# Recognition of a phosphatase surface by a helical minibinder

An arginine projects from a helix of the target, a dual specificity protein phosphatase from Synechococcales, offering a positive charge beside a nonpolar patch of proline and leucine. A 76-residue minibinder is modeled against this site. All structures here are computed, and the binding outcomes are predictions drawn from them, not measurements.

Target sequence: MAVEPSTTQSIQRFRINWVLINDLAIGPAPRAERHIQRLKAAGIHGVLSLCSLEEAKPPQGFTDQFQCQRILLPDHRSPEVLTLHQLKSSLIALSELRQQGPVFVHCVAAVERSPLICMAWLVQQQQLNPSEALDYLMQVHPGSNPLPRQLALLKQLNETQNQ

Starting binder: MTKKERVKLIRELLEKGELRRASKELIFLVAAEGEEVLNESDKKSDEGIDLLQNGNDEEFIELVMEFLKKFFPKYL

Structure prediction before any mutation:
Amino acid sequence: MAVEPSTTQSIQRFRINWVLINDLAIGPAPRAERHIQRLKAAGIHGVLSLCSLEEAKPPQGFTDQFQCQRILLPDHRSPEVLTLHQLKSSLIALSELRQQGPVFVHCVAAVERSPLICMAWLVQQQQLNPSEALDYLMQVHPGSNPLPRQLALLKQLNETQNQ
Amino acid sequence: MTKKERVKLIRELLEKGELRRASKELIFLVAAEGEEVLNESDKKSDEGIDLLQNGNDEEFIELVMEFLKKFFPKYL
């Protein structure tokens, strides 16, 4: 049996995984003051939150410590389907935040939504195709598991860029 | 890679216990399909993600094989 990440508890632990060192990092929702300190120690300046406050409340004072943007994205539990517009809006927010320094992108558990946005960034900014983006992201952040429909959306993004 | 080749690869990966690689290949297989297959994939995603992440290997394999039998029986 291949070595797999441990149970759900391992994906709930706060971790900062660099997608590109000193540019873009991914991890689960910050929940405690010590997570603020770890983000600051890692040099994170901006934070893009892709989940609601009801899903994961940030620690007190979080928005005083970082430049923050929040864009609510649906995941597999939502009746709404994530749209190309939402994907593009998230990339615009990410671009704005990255002007100020390294950015941390998160949802609740960094399984679906934040991996998808990081993949979209790799497709748009690093000229990877969606397959290459998924392969790379799974290496730096093993818990990544976007939906097939979301991967199809990345193909649409890639196609509009090639026009 | 053709659908036939990808289904074969998924089965081989499941047999070897390389479930994250099988999941990746399944994502690519399904992403090329129409709404009926995508809708069923959406419905099963919560269960599939949980099984894979919790290490419920046999249940994950069964879920994937059931899905393949329903939508890709020609290649089994």

That arginine, target R149, meets E35, L38, N39 and D42 on binder helix 3. Binder helix 2 covers the patch formed by target L134, P148 and L151. Each variant is compared with the parent sequence, meaning the best design so far, and its mutations are carried forward only where stated.

## The arginine site and the binder's periphery

With R20F, E35W and N39W together, computed binding goes down sharply. In the parent sequence, R20 hydrogen-bonds to the backbone of target P142, while E35 forms a salt bridge and N39 a hydrogen bond with target R149. The variant cannot be placed reliably, plausibly because bulky aromatics are poor substitutes for these polar groups.

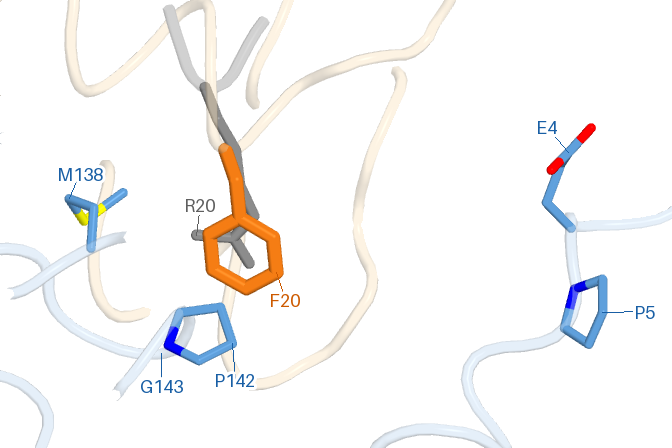
R20F near target M138, P142 and G143, with the old side chain gray, the new one orange and target residues blue. Only one of the repeated predictions is pictured each time, with dashes for its possible hydrogen bonds; the discussion ignores those that don't recur across predictions.

G17Y is predicted to bind worse. This binder loop glycine has no stable target contact and the variant's placement is uncertain, so contacts offer no explanation. The loop may need glycine's backbone freedom.

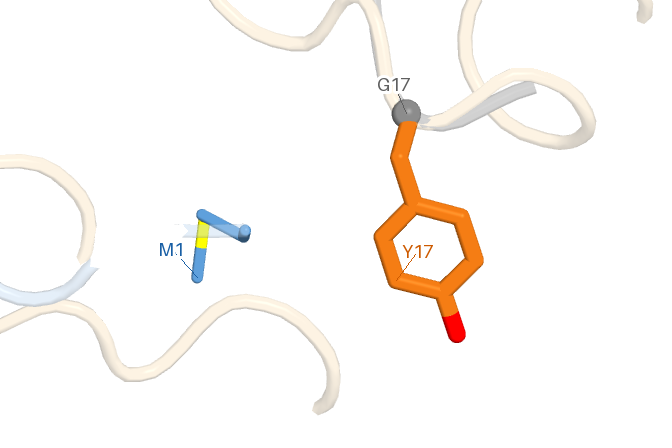
G17Y shown with target M1.

## Helix 2 and the leucine patch

The combination of R20V, A31G and E35L comes out far behind in the prediction, with no dependable binding mode. Valine cannot reproduce the side-chain hydrogen bond to target P142, glycine lacks the methyl group that rests on target P148 and L151, and leucine has no charge for target R149. Any of these losses could contribute.

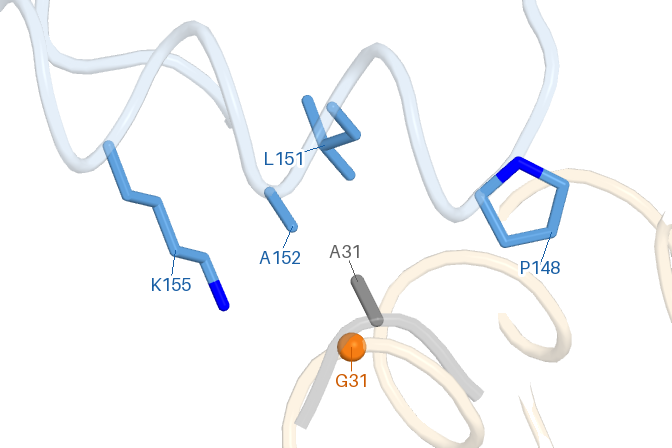
A31G, overlaid on the earlier design's pose, with target P148, L151 and A152.

R20E, F28H and E35D are predicted to be strongly deleterious as a set. The parent's F28 lies against target S131, L134 and L151. The variant, whose docking is unresolved, makes that ring more polar, reverses the charge near target P142 and shortens an acid that reaches target R149.

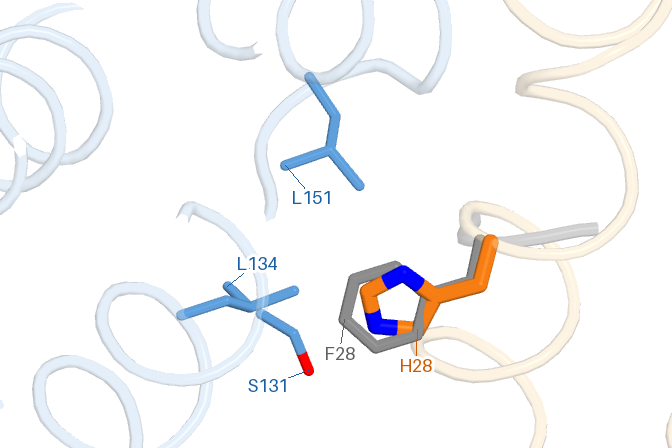
F28H, superimposed on the earlier design's pose, with target S131, L134 and L151.

A variant carrying I27V, F28E and S45M is predicted to be neutral. V27 still touches target P148 and L151, while E28 leaves target L134 but hydrogen-bonds to S131. M45 reaches target L147 and P148, where serine offered little. These gains may offset losses that include binder K24's packing against target D135 and binder D46's hydrogen bond to target H76.

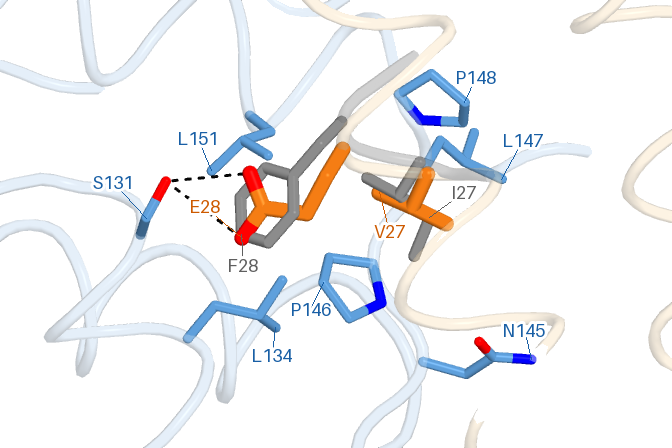
F28E and I27V facing target S131, L134, P148 and L151.

Computed binding goes down with K24H, I27V and D57F, and no clear arrangement emerges. The parent's K24 lies along target L134 and M138 and forms a salt bridge with D135, a role that shorter, mostly uncharged histidine probably fills poorly. Binder D57 has no persistent target contact, but none of the mutations is isolated here.

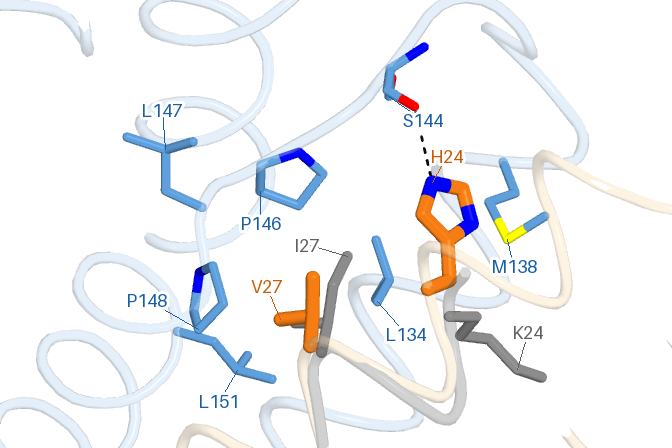
K24H and I27V beside target L134, M138, P148 and L151.

## The histidine and asparagine loops

D46E alone is predicted to be tolerated, with essentially no change. The longer acid stays against target H76 but gives up the hydrogen bond, and binder K24 loses packing against target L134 and D135. That hydrogen bond appears dispensable in this setting.

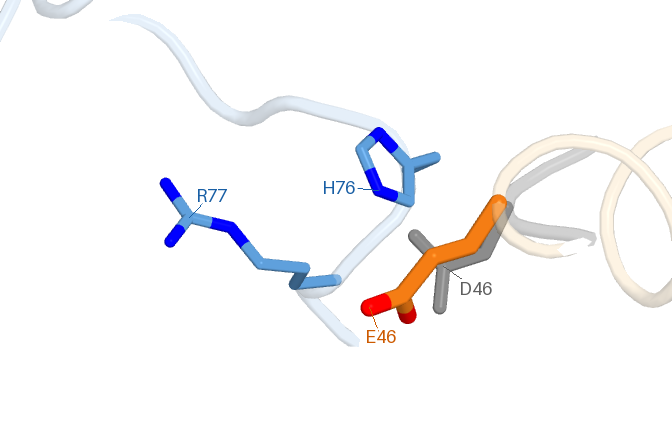
D46E next to target H76 and R77.

Combining R21Q, I27R and D46E sends computed binding up sharply, and this variant becomes the parent sequence. Where isoleucine touched target P148 and L151, R27 keeps P148, lies against N145, and hydrogen-bonds to N145 and the P146 backbone. The binder shifts, and its A31 leaves target L151. Q21 only grazes target D135 and M138, as E46 does M1 and H76. Arginine's reach to the polar loop is the likeliest explanation, although this variant does not isolate it.

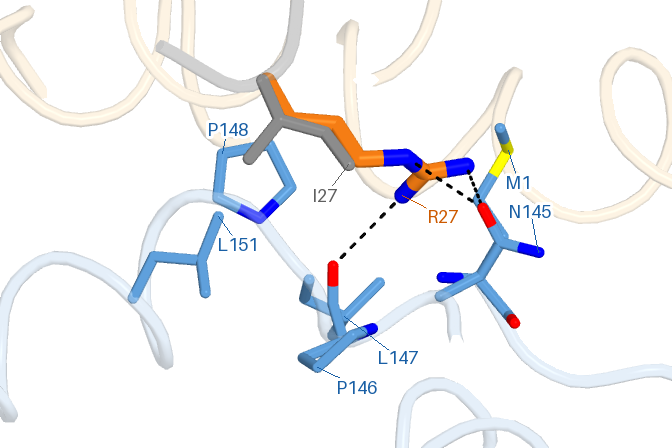
I27R among target N145, P146, P148 and L151.

I49Q comes out behind in the prediction. In the shifted complex, isoleucine contacts target M1, A2 and N145, whereas glutamine rests against V111. A nonpolar side chain may suit this edge better, since covering an unpaired amide is costly.

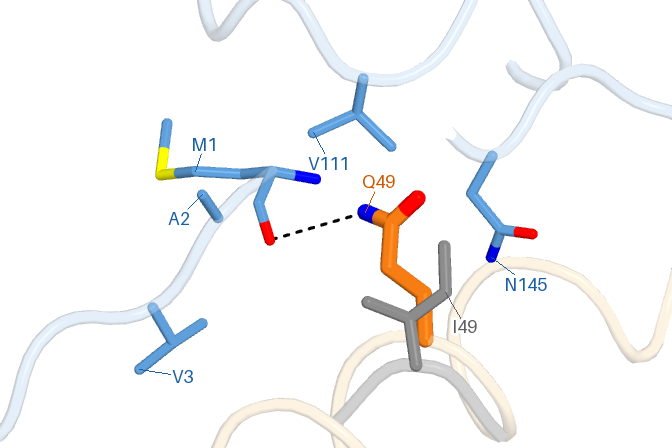
I49Q with target M1, A2, V111 and N145.

Together, R27W, F28Y and K44L are predicted to be severely damaging, and the binder finds no settled position. Tryptophan probably cannot copy arginine's hydrogen bonds to the target loop. Tyrosine adds a hydroxyl where F28 fits against target P130, S131, L134 and L151, while the replaced K44 merely brushes target M1.

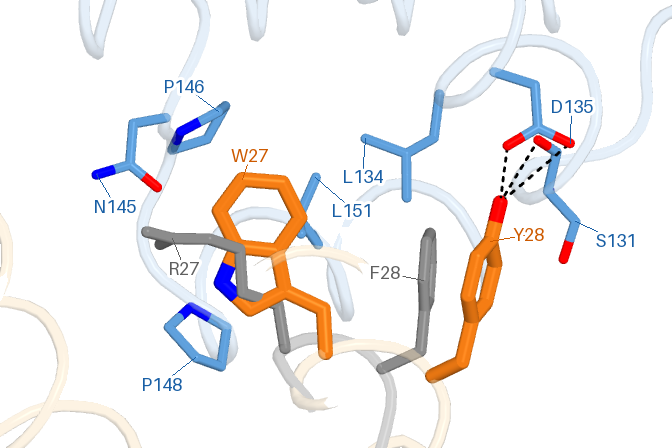
R27W and F28Y near target S131, L134, N145 and P146.

The variant with R27Y, F28M and E35Q is predicted to bind much worse. It gives up the arginine at target N145 and P146, the ring on the leucine patch and a charge facing target R149. Without a trustworthy complex, their shares in the decline remain unclear.

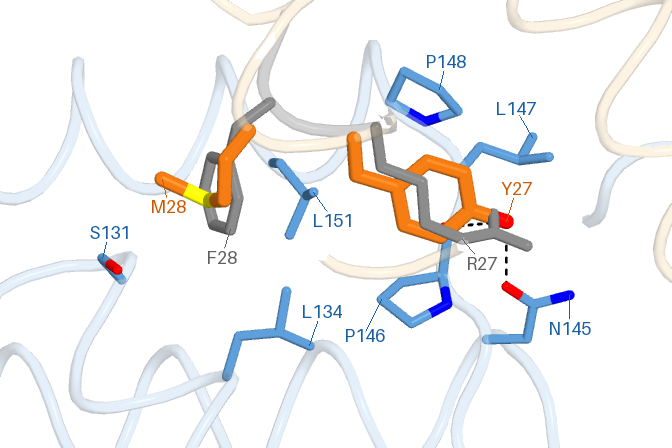
R27Y and F28M near target L134, N145, P146 and L151.

For R27K, A31I and K44Q, computed binding goes down steeply. K27 hydrogen-bonds to target N145 and touches L151, but loses the P146 backbone and P148. The larger I31 moves from target P148 to A152 and K155, and Q44 makes no lasting contact. The binder shifts, bringing its S41 and S45 onto target P148. Positive charge at position 27 seems insufficient, at least alongside added bulk at 31.

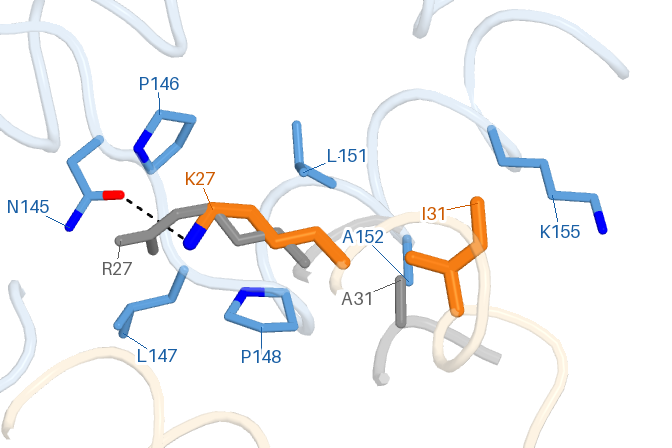
R27K and A31I with target N145, P148, A152 and K155.

## Helix 3 along the proline ridge

Q53E is predicted to be beneficial and joins the parent sequence. Glutamine has no regular target partner and glutamate only skims target G143, so direct contacts do little to explain the gain. Longer-range electrostatics may contribute.

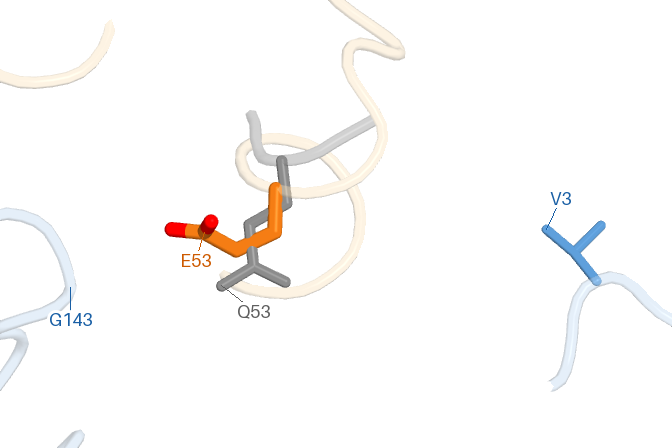
Q53E shown with target V3 and G143.

S45F, I49V and L63F come out ahead in the prediction, and all are carried forward. F45 rests on target P148, whereas serine hardly reached E112 and L147. V49 retains target N145 but leaves V111, and position 63 stays off the interface. Binder S41 and R20 also gain packing against target P148 and P142, respectively. Fuller coverage of these prolines may underlie the joint gain.

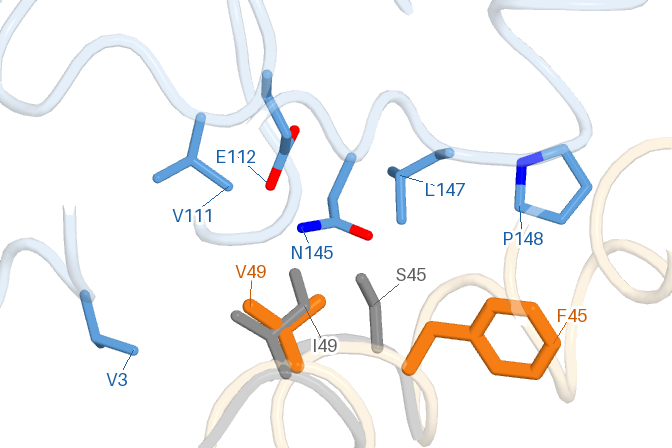
I49V and S45F beside target V111, N145, L147 and P148.

The single mutation L38K is predicted to be highly deleterious. Leucine lies against target P148 and R149, while the lysine variant has no well-defined placement. Lysine likely spoils this nonpolar fit and brings a repelling charge close to the target arginine.

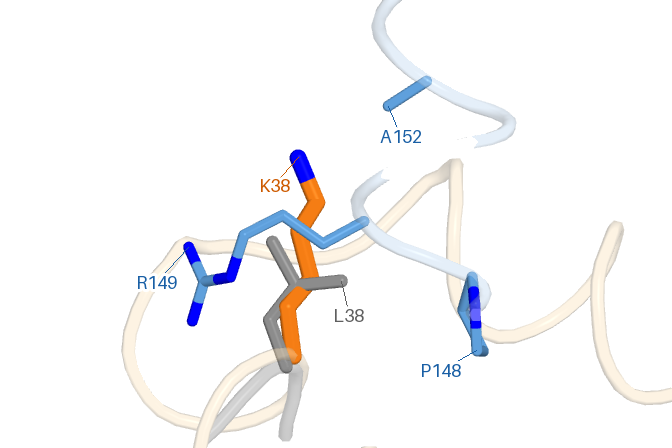
L38K, laid onto the earlier design's pose, with target P148, R149 and A152.

## The loop backbone and its polar neighbors

R27Q is predicted to bind worse. Glutamine keeps target P148 but loses arginine's packing against N145 and its hydrogen bond to the P146 backbone, suggesting that reach matters. Binder A31 and L38 also lose packing, and new contacts from binder D42 and F45 apparently do not compensate.

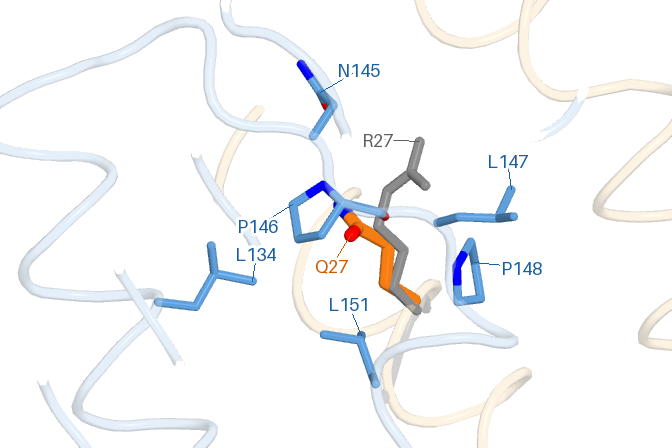
R27Q facing target N145, P146 and P148.

With R27I, computed binding goes far down. Restoring the starting residue removes the hydrogen bond to target P146 and leaves the docking uncertain. This isolated reversal supports a major role for arginine in the current interface.

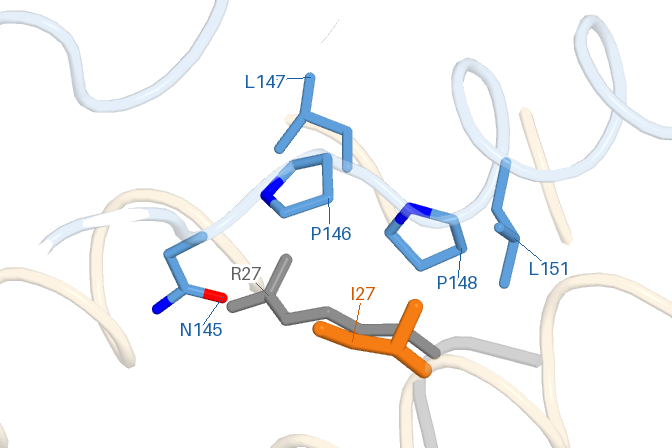
R27I alongside target N145, P146, P148 and L151.

The set R27V, D50R and E53W is predicted to be very damaging and yields no reliable complex. In the parent sequence, E53 now hydrogen-bonds to target N145, while D50 has no consistent partner. Replacing both R27 and E53 probably undoes the polar attachment to this loop.

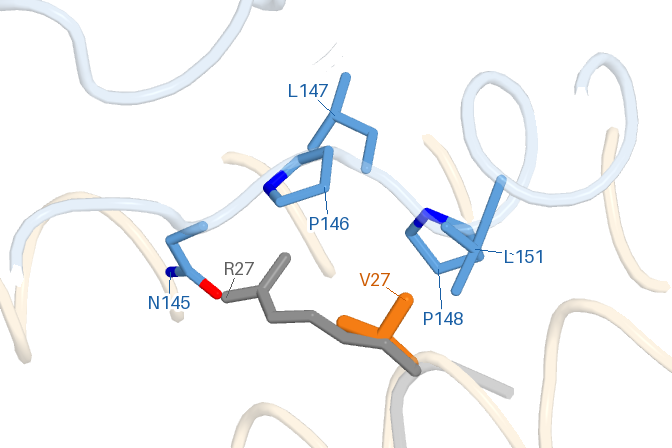
R27V with target N145, P146 and P148.

Q21H, D42T and E53T come out far behind in the prediction. None of the new side chains holds a target contact. Binder D42's salt bridge to target R149 and E53's hydrogen bond to target N145 disappear, along with packing by binder R20 and S41. The lost acids probably matter more than Q21's glancing contacts.

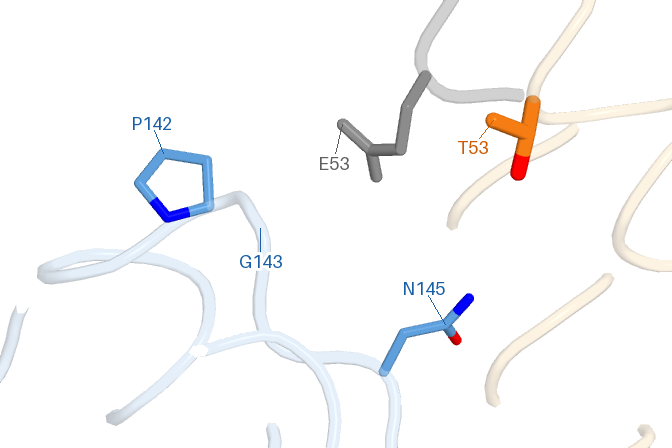
E53T near target P142, G143 and N145.

## The assembled interface

The best design carries R21Q, I27R, S45F, D46E, I49V, Q53E and L63F. It is predicted to bind far better than the starting binder, and its interface is modeled with confidence.

Final binder: MTKKERVKLIRELLEKGELRQASKELRFLVAAEGEEVLNESDKKFEEGVDLLENGNDEEFIEFVMEFLKKFFPKYL

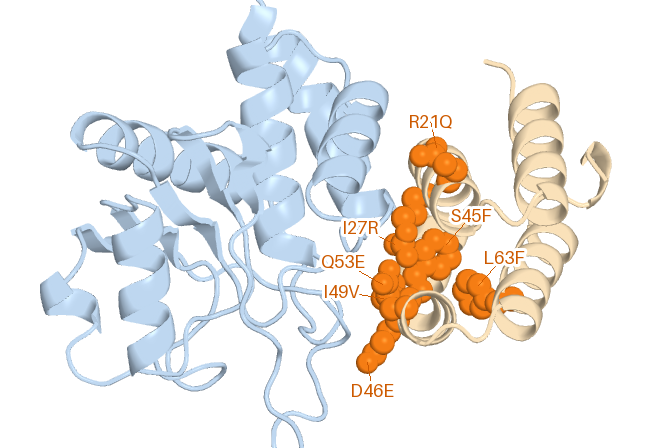
The whole final complex, with the target pale blue, the binder pale orange and side chains that differ from the start as orange spheres.

The predictions favor a binder that surrounds target P148 with close packing and supplies polar partners on either side. The clearest preferences are arginine at binder position 27, reaching target N145 and the P146 backbone, and leucine at 38, against target P148 and R149. Binder V30, a small A31, S41 and F45 complete the cover over the proline. Binder F28 occupies the leucine patch, although glutamate is tolerated there in one combination.

Around this center, the favored design offers acids at 35 and 42 and an amide at 39 to target R149, lysine at 24 to target D135, and arginine at 20 to the target P142 backbone. Support for these comes only from combined mutations. Single mutations favor glutamate at 53 and a nonpolar residue at 49, and allow either acid at 46.

The predictions argue against replacing binder R27, putting positive charge at 38, exchanging the loop glycine at 17 for a bulky ring, or stripping away the acids that face target R149.